# Shaping an antibody against a mannose-6-phosphate receptor domain

The starting design is an antibody Fv that sits mainly on loops of its target, a domain of the cation-independent mannose-6-phosphate receptor (UniProt P08169). All structures and outcomes here are computed, and none has been checked by experiment.

Target: LLCGVSDGKQRFDLSALARHSELEQNWEAVDGSQREAEKKHFFINICHRVLQTGQARGCPEDAAVCAVDKNGSKNLGRFISSPTREKGNIQLSYSDGDECGGGQKIITNITLMCKPGDLESAPVLTTSRADGCFYEFEWRTAAACVL

Starting design: VH: QVQLVQSGAEVKKPGASVKVSCKAFGYTFTDYYLHWVRQAPGQGLEWVGWINPNSGGTYYAQKFKGRVTMTRDTSISTAYMELSRLRSDDTAVYYCAREPWYDYGFFDYWGQGTMVTVSS VL: DIQMTQSPSSVSASVGDRVTIACRASQSIRSYLNWYQQRPGKAPQLLIYAASSLQSGVPSRFSGSGSGTDFTLTINSLQPEDFATYYCQQSYRIPYTFGGGTKLEIK

In silico complex, binder last:
Amino acid sequence: LLCGVSDGKQRFDLSALARHSELEQNWEAVDGSQREAEKKHFFINICHRVLQTGQARGCPEDAAVCAVDKNGSKNLGRFISSPTREKGNIQLSYSDGDECGGGQKIITNITLMCKPGDLESAPVLTTSRADGCFYEFEWRTAAACVL
Amino acid sequence: QVQLVQSGAEVKKPGASVKVSCKAFGYTFTDYYLHWVRQAPGQGLEWVGWINPNSGGTYYAQKFKGRVTMTRDTSISTAYMELSRLRSDDTAVYYCAREPWYDYGFFDYWGQGTMVTVSS
Amino acid sequence: DIQMTQSPSSVSASVGDRVTIACRASQSIRSYLNWYQQRPGKAPQLLIYAASSLQSGVPSRFSGSGSGTDFTLTINSLQPEDFATYYCQQSYRIPYTFGGGTKLEIK
Repeated sequence: LLCGVSDGKQRFDLSALARHSELEQNWEAVDGSQREAEKKHFFINICHRVLQTGQARGCPEDAAVCAVDKNGSKNLGRFISSPTREKGNIQLSYSDGDECGGGQKIITNITLMCKPGDLESAPVLTTSRADGCFYEFEWRTAAACVL
Repeated sequence: QVQLVQSGAEVKKPGASVKVSCKAFGYTFTDYYLHWVRQAPGQGLEWVGWINPNSGGTYYAQKFKGRVTMTRDTSISTAYMELSRLRSDDTAVYYCAREPWYDYGFFDYWGQGTMVTVSS
Repeated sequence: DIQMTQSPSSVSASVGDRVTIACRASQSIRSYLNWYQQRPGKAPQLLIYAASSLQSGVPSRFSGSGSGTDFTLTINSLQPEDFATYYCQQSYRIPYTFGGGTKLEIK
């Protein structure tokens, strides 16, 4: 598995976003629900499983994206595919998450868009499909810029 | 008022099993993790594991895996911890304790404790 | 596993004294450190969570400080009811672990 992509002319490397040490922190996003007790919290890593520390301490061992709410922790997809180029952006597709009904397993896509000079931004939830089987995040970051 | 009420003291022989109950009052049972923590006489506190009462999901400390089973019955707001193949060093007070979800992993309410004595 | 080391293991003090109890983690736990008081024959009771946050109903003479690996519980102006055993506990990663305890005794 690679943590980058090349289209023959341009090279991209996402490894600056990877969190490997338990001294580091996962990337986070929140579903903007109205009440604190109803909120869903997302813990995200890039090209690596979520670190099982802090608020993510109960996350499944192999999740690359983990959702935590009052019902527990869920695996929203594993890092089992390399990033790809999609419409001028970079896409990570995390698949083979937890069961979500009808024999389906949860998939999460992260679309990374170049934003020069910004390595401190965060992913933003843009899609949460009603069947609970698909999630999408967008992320503007310098790590998505051409090398 | 939040309260956790545990079953009474048990005396067991080595090799037996014990099942301790913890009944919750005054809150929504399925909204909080329930933990088990034990304390041998004159000793410190030792985490045994947790159960998520909503899903039934469990996590056991490595020392107890294979000998402990945590379950719950949501219809009566009760959690259970069963410990098998008891040894004399399992003699301890066993506490249940509640953890608020998505917080700093603290135990804000504890049961009164259940003394389990394992003697030959 | 994260080891939690408390010191001292016991301390003798008088009513009105200021006492500090230290807790050290074997790796950074950020602020995922909680303090409990246990009176003889009773269940533990939460005093401080998240290193420095005072639990509701706990007297203001109790305070917690620290982050990372080094934490302190401070009791200002000891009262008779404060003679008990104190435990720190980390919740940064599973399994949760406790310090060995500090017994606070009347001098």

Numbering is sequential along each chain. Binder residues are marked VH or VL, and unmarked residues are the target's. VH Glu99, VL Ser91 and VL Tyr96 gather around Arg57. The VH loops also reach His41 and Asp69 through Asn71, while VL meets Glu22, Gln25 and Thr53 through Gln55.

1. What comes of VH Lys65→Gln, VH Asp103→Ser and VH Tyr104→Arg? The framework lysine has no lasting contact, the aspartate's backbone hydrogen-bonds to Gln55 and Arg57, and the tyrosine grazes both. The calculation strongly disfavors this step, and no reliable pose emerges. A new positive charge near Arg57 may be responsible, though it is not tested alone.

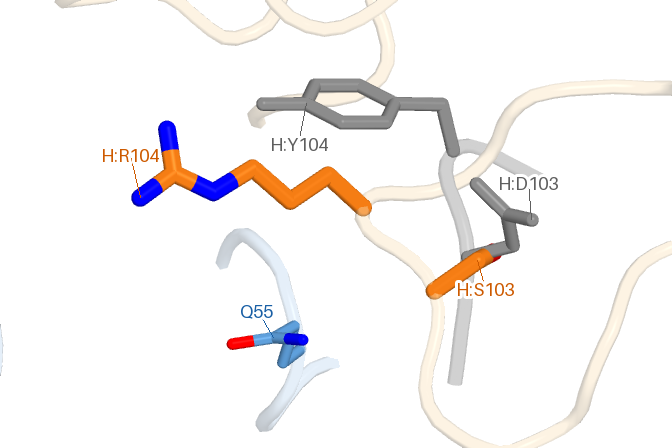
VH Asp103→Ser and VH Tyr104→Arg with Gln55, showing old side chains in gray, new ones in orange and target residues in blue. These views use one predicted model apiece and draw its polar contacts as dashes; a bond that most other predictions lack is treated as absent in the text.

2. What if VH Asp103→Ser comes instead with VH Asn54→Asp, replacing a CDR-H2 amide that hydrogen-bonds to and rests against Asn71? This pair is heavily disfavored. The binder cannot be placed with confidence, so any cost of trading that amide for a charge remains a guess.

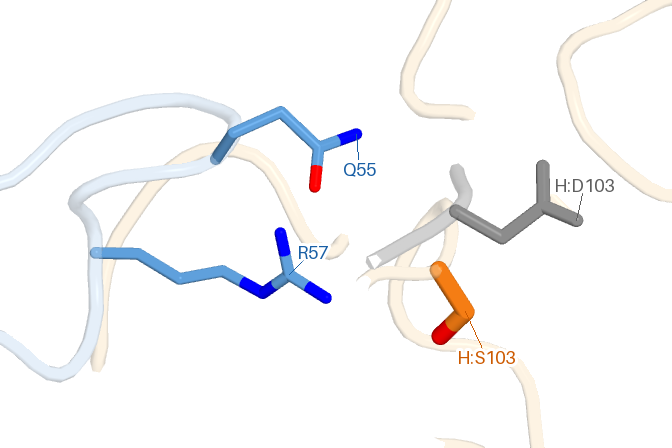
VH Asp103→Ser with Gln55 and Arg57.

3. How does VH Asn54→Asp fare with VH Tyr102→Ser and VH Asp103→Glu? The CDR-H3 tyrosine hydrogen-bonds to His41 and lies against His41, Phe43 and Gln55. The result is disfavored by a wide margin, with an uncertain pose. Serine probably cannot fill the ring's space, although the other mutations may contribute.

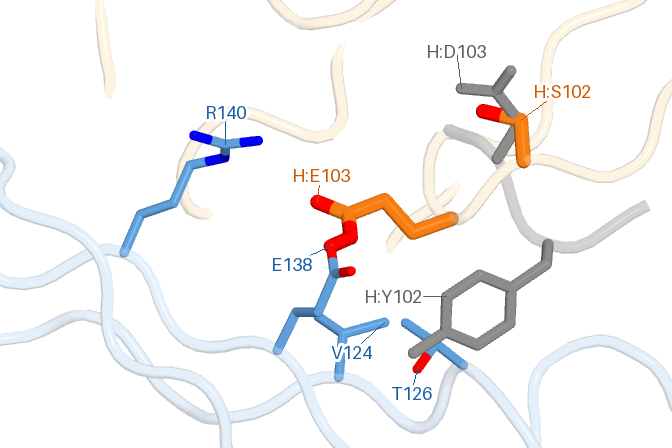
VH Asp103→Glu and VH Tyr102→Ser with Val124, Thr126, Glu138 and Arg140, the old binder overlaid on the new pose.

4. What about VH Trp101→Tyr, VH Tyr102→Ser, VH Gly105→Gln and VL Arg30→Leu? The tryptophan covers His41, Asp69 and Lys70, the glycine skims Arg57, and the arginine hydrogen-bonds to Gln25. The calculation sharply disfavors the set, leaving the start as the working design. No dependable pose is found, plausibly because two neighboring aromatics shrink at once.

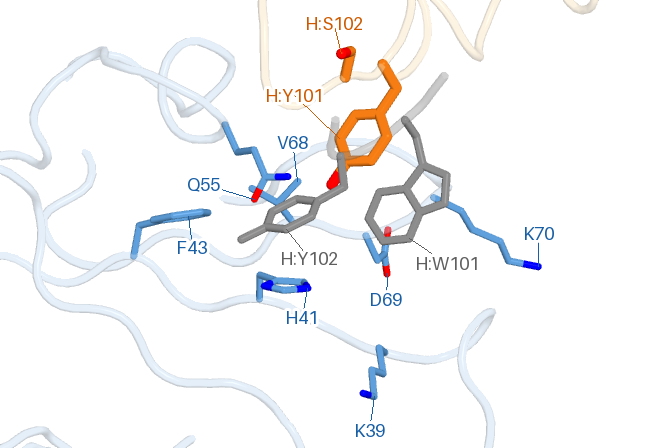
VH Trp101→Tyr and VH Tyr102→Ser with His41, Phe43, Gln55, Asp69 and Lys70.

5. Where do VH Tyr59→Arg, VH Lys65→Gln, VH Asp103→Ser and VH Phe106→Leu lead? Of the old residues, only the aspartate steadily touches the target. The combination is favored and becomes the working design. VH Arg59 hydrogen-bonds to the Gly58 backbone, and VH Ser103 keeps the backbone bonds to Gln55 and Arg57, though VH Tyr102 leaves Phe43. Arginine's long reach may explain the gain. Since the mutations at VH 65 and VH 103 are tolerated here, their companions become the likelier culprits in steps 1 and 2.

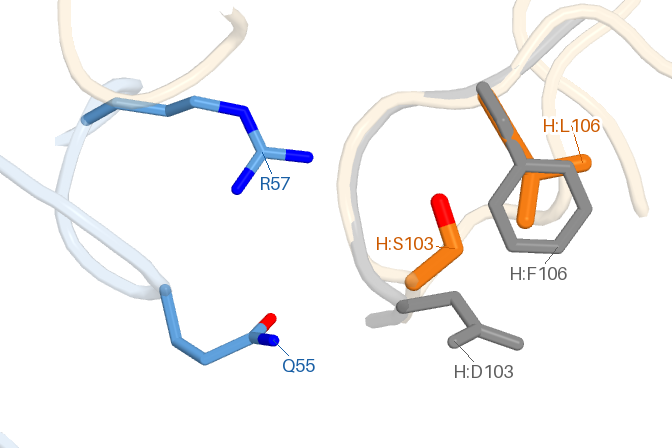
VH Asp103→Ser and VH Phe106→Leu with Gln55 and Arg57.

6. VL Arg30 now leans on Gln25, and VL Ala50 has no regular partner, so what do VL Arg30→Tyr and VL Ala50→Lys do? The calculation is essentially indifferent, and neither is kept. The tyrosine holds Gln25 and adds a hydrogen bond to the Leu23 backbone, while the lysine finds no lasting contact. An extra bond need not improve predicted binding.

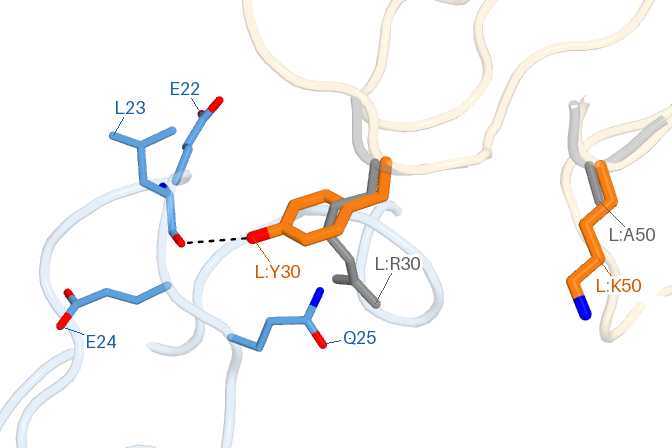
VL Arg30→Tyr and VL Ala50→Lys with Glu22 through Gln25.

7. How does VL Arg30→Tyr do beside VH Tyr109→Ser and VL Arg24→Gln, both at positions without steady contacts? It is another near tie, so the working design stands. The Leu23 bond reappears, and VH Arg59 reaches the Cys59 backbone. Tyrosine and arginine seem to serve about equally at VL 30.

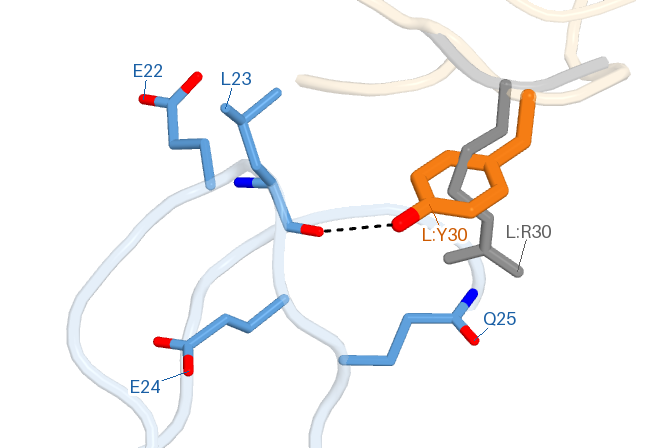
VL Arg30→Tyr with Glu22 through Gln25.

8. What follows from VH Trp101→Ser, VH Tyr102→Ser and VH Leu106→Phe? Here the tryptophan lies on Val68, Asp69 and Lys70, the tyrosine holds His41 and Gln55, and the leucine has no stable contact. This step is strongly disfavored and yields no trustworthy pose. Every variant with VH Ser102 has fared this way, suggesting that aromatic bulk anchors CDR-H3.

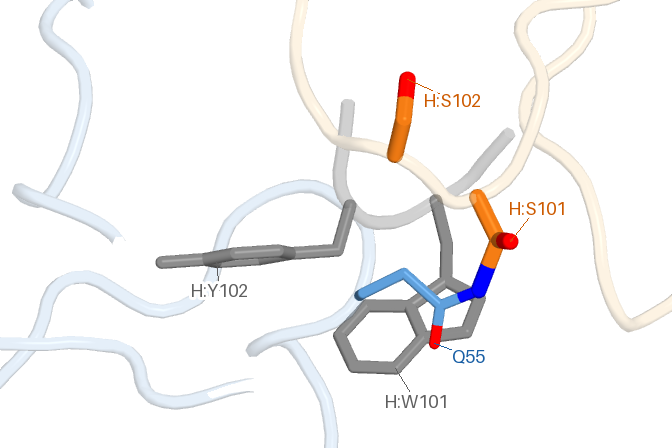
VH Trp101→Ser and VH Tyr102→Ser with Gln55, the old binder overlaid on the new pose.

9. What happens with VH Leu34→Met and VL Tyr92→Trp? The leucine is off the interface, while the CDR-L3 tyrosine covers Thr53 and Gly54 and hydrogen-bonds to the Glu22 and Gly54 backbones. The outcome is about level, and the pair is set aside. Tryptophan keeps the packing and the Gly54 bond but loses the Glu22 bond, while VL Ile94 settles against Arg57. Gains and losses may cancel.

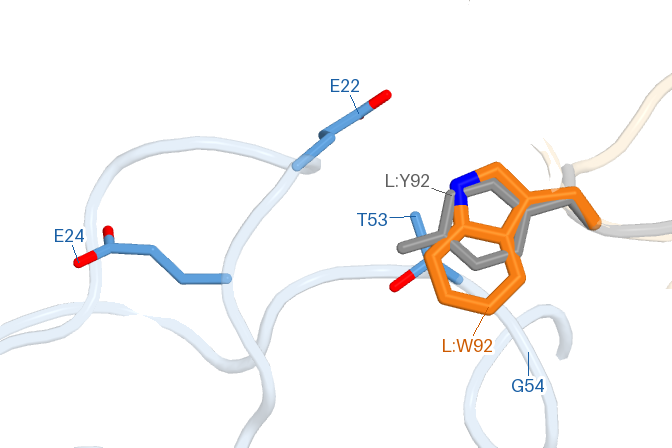
VL Tyr92→Trp with Glu22, Glu24, Thr53 and Gly54.

10. And if VL Tyr92→Trp joins VL Arg24→Gln and VL Ser28→Tyr, where the CDR-L1 serine only brushes Leu23? The calculation favors this trio, and all are carried forward. VL Tyr28 packs against Leu23, while VL Trp92 and VL Ile94 behave as in step 9. Both other mutations have appeared in neutral steps, so a ring covering the hydrophobic leucine is the likeliest contributor, though it is not isolated.

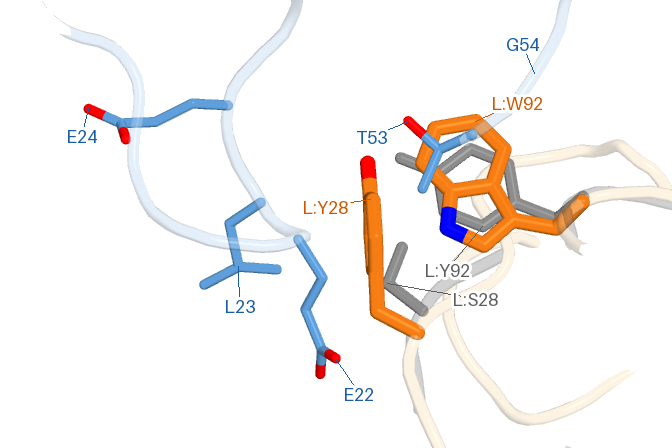
VL Tyr92→Trp and VL Ser28→Tyr with Glu22, Leu23, Thr53 and Gly54.

11. What is the effect of VH Leu34→Met, VH Leu106→Phe and VL Ser31→Asn, where no old residue consistently meets the target? They are slightly favored and enter the working design, restoring the original phenylalanine. The new residues make no steady contacts either, so the interface does not explain this small gain.

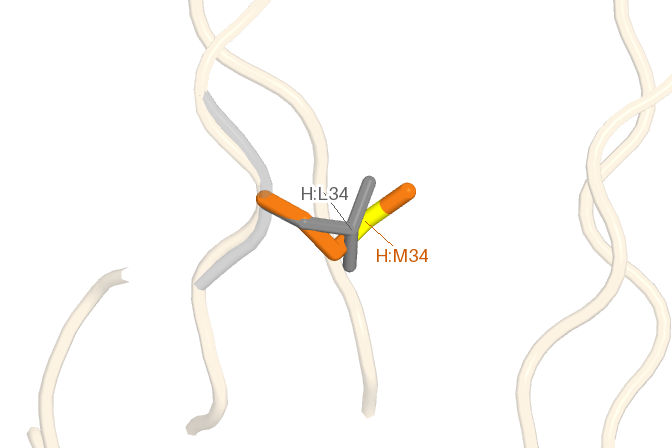
VH Leu34→Met, with no target residue near enough to draw.

12. How do VH Asn54→Gln, VL Gln27→Tyr and VL Tyr96→Asp turn out? The asparagine bonds to the Lys70 backbone and touches Asn71, the glutamine grazes Glu22, and the tyrosine both flanks and hydrogen-bonds to Arg57. They are heavily disfavored and dropped. VL Asp96 forms a salt bridge with Arg57, VH Gln54 bonds to Asn71, and VL Tyr27 still only grazes Glu22, while Lys70 loses its bonds to VH Asp31 and VH Asn52. Charge may be a poor substitute for a ring beside Arg57, or the longer amide may unsettle CDR-H2.

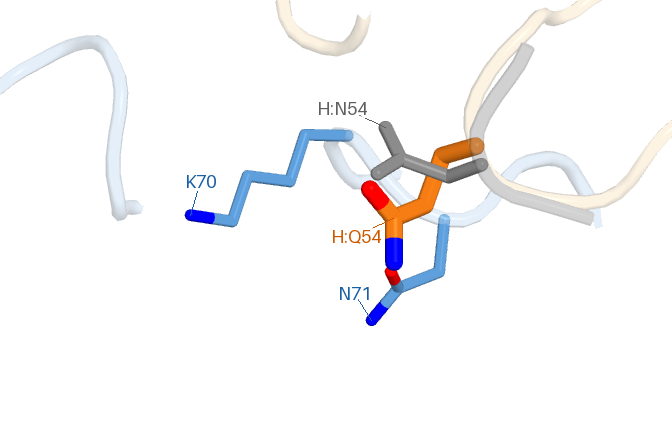
VH Asn54→Gln with Lys70 and Asn71.

13. What does VL Ile94→Gln do alone, given that the isoleucine rests on Arg57? The calculation disfavors it, so isoleucine stays. Glutamine only skims Arg57 and Gly58, and VH Trp50 loses its hold on Gly58. A branched hydrophobic side chain probably fits better along the nonpolar part of the arginine.

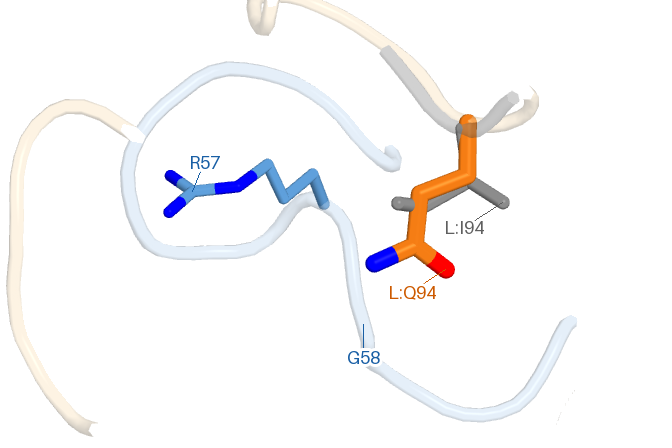
VL Ile94→Gln with Arg57 and Gly58.

14. What of VH Ser55→Lys, VH Tyr109→Ser and VL Arg93→Lys? The serine bonds to the Asn71 backbone, the tyrosine has no regular partner, and the arginine lies against Thr53. The prediction hardly moves, and the working design is unchanged. VH Lys55 trades the hydrogen bond for packing on Asn71, while VL Lys93 keeps Thr53 and adds a salt bridge to Glu22, perhaps an even exchange.

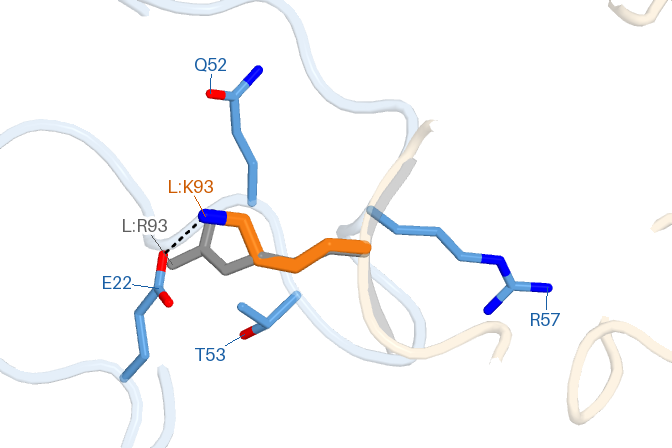
VL Arg93→Lys with Glu22, Gln52, Thr53 and Arg57.

The best design comes from step 11 and builds on steps 5 and 10. It carries VH Leu34→Met, VH Tyr59→Arg, VH Lys65→Gln, VH Asp103→Ser, VL Arg24→Gln, VL Ser28→Tyr, VL Ser31→Asn and VL Tyr92→Trp. The calculation strongly favors it over the start and models its interface confidently.

Final design: VH: QVQLVQSGAEVKKPGASVKVSCKAFGYTFTDYYMHWVRQAPGQGLEWVGWINPNSGGTRYAQKFQGRVTMTRDTSISTAYMELSRLRSDDTAVYYCAREPWYSYGFFDYWGQGTMVTVSS VL: DIQMTQSPSSVSASVGDRVTIACQASQYIRNYLNWYQQRPGKAPQLLIYAASSLQSGVPSRFSGSGSGTDFTLTINSLQPEDFATYYCQQSWRIPYTFGGGTKLEIK

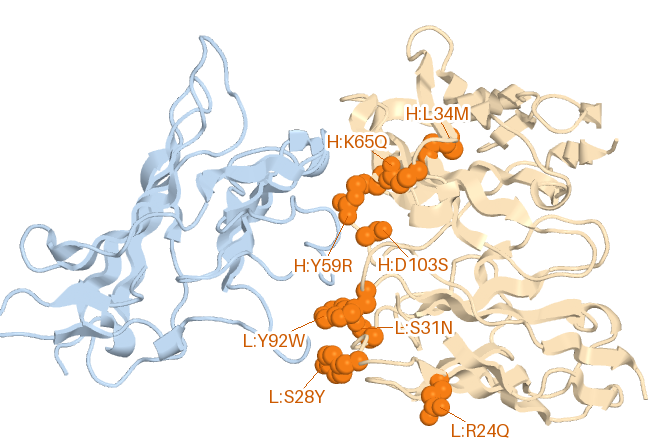
The final complex, with the target pale blue, the binder pale orange and side chains that differ from the start as orange spheres.

The predictions favor a binder that surrounds Arg57 with an acid at VH 99, an aromatic at VL 96, a hydrophobic side chain at VL 94, and backbone hydrogen bonds from VH 103 and VL 91. They favor aromatics at VH 101 and VH 102 around His41, at VL 92 over Thr53 and Gly54, and at VL 28 against Leu23. The preferred design also offers arginine at VH 59 to the Gly58 backbone, and asparagines at VH 52 and VH 54 to Lys70 and Asn71. The changes to avoid are glutamine at VL 94 and, judging only from combined mutations, shrinking the CDR-H3 aromatics, placing arginine at VH 104, replacing VH Asn54 or exchanging the VL Tyr96 ring for an acid.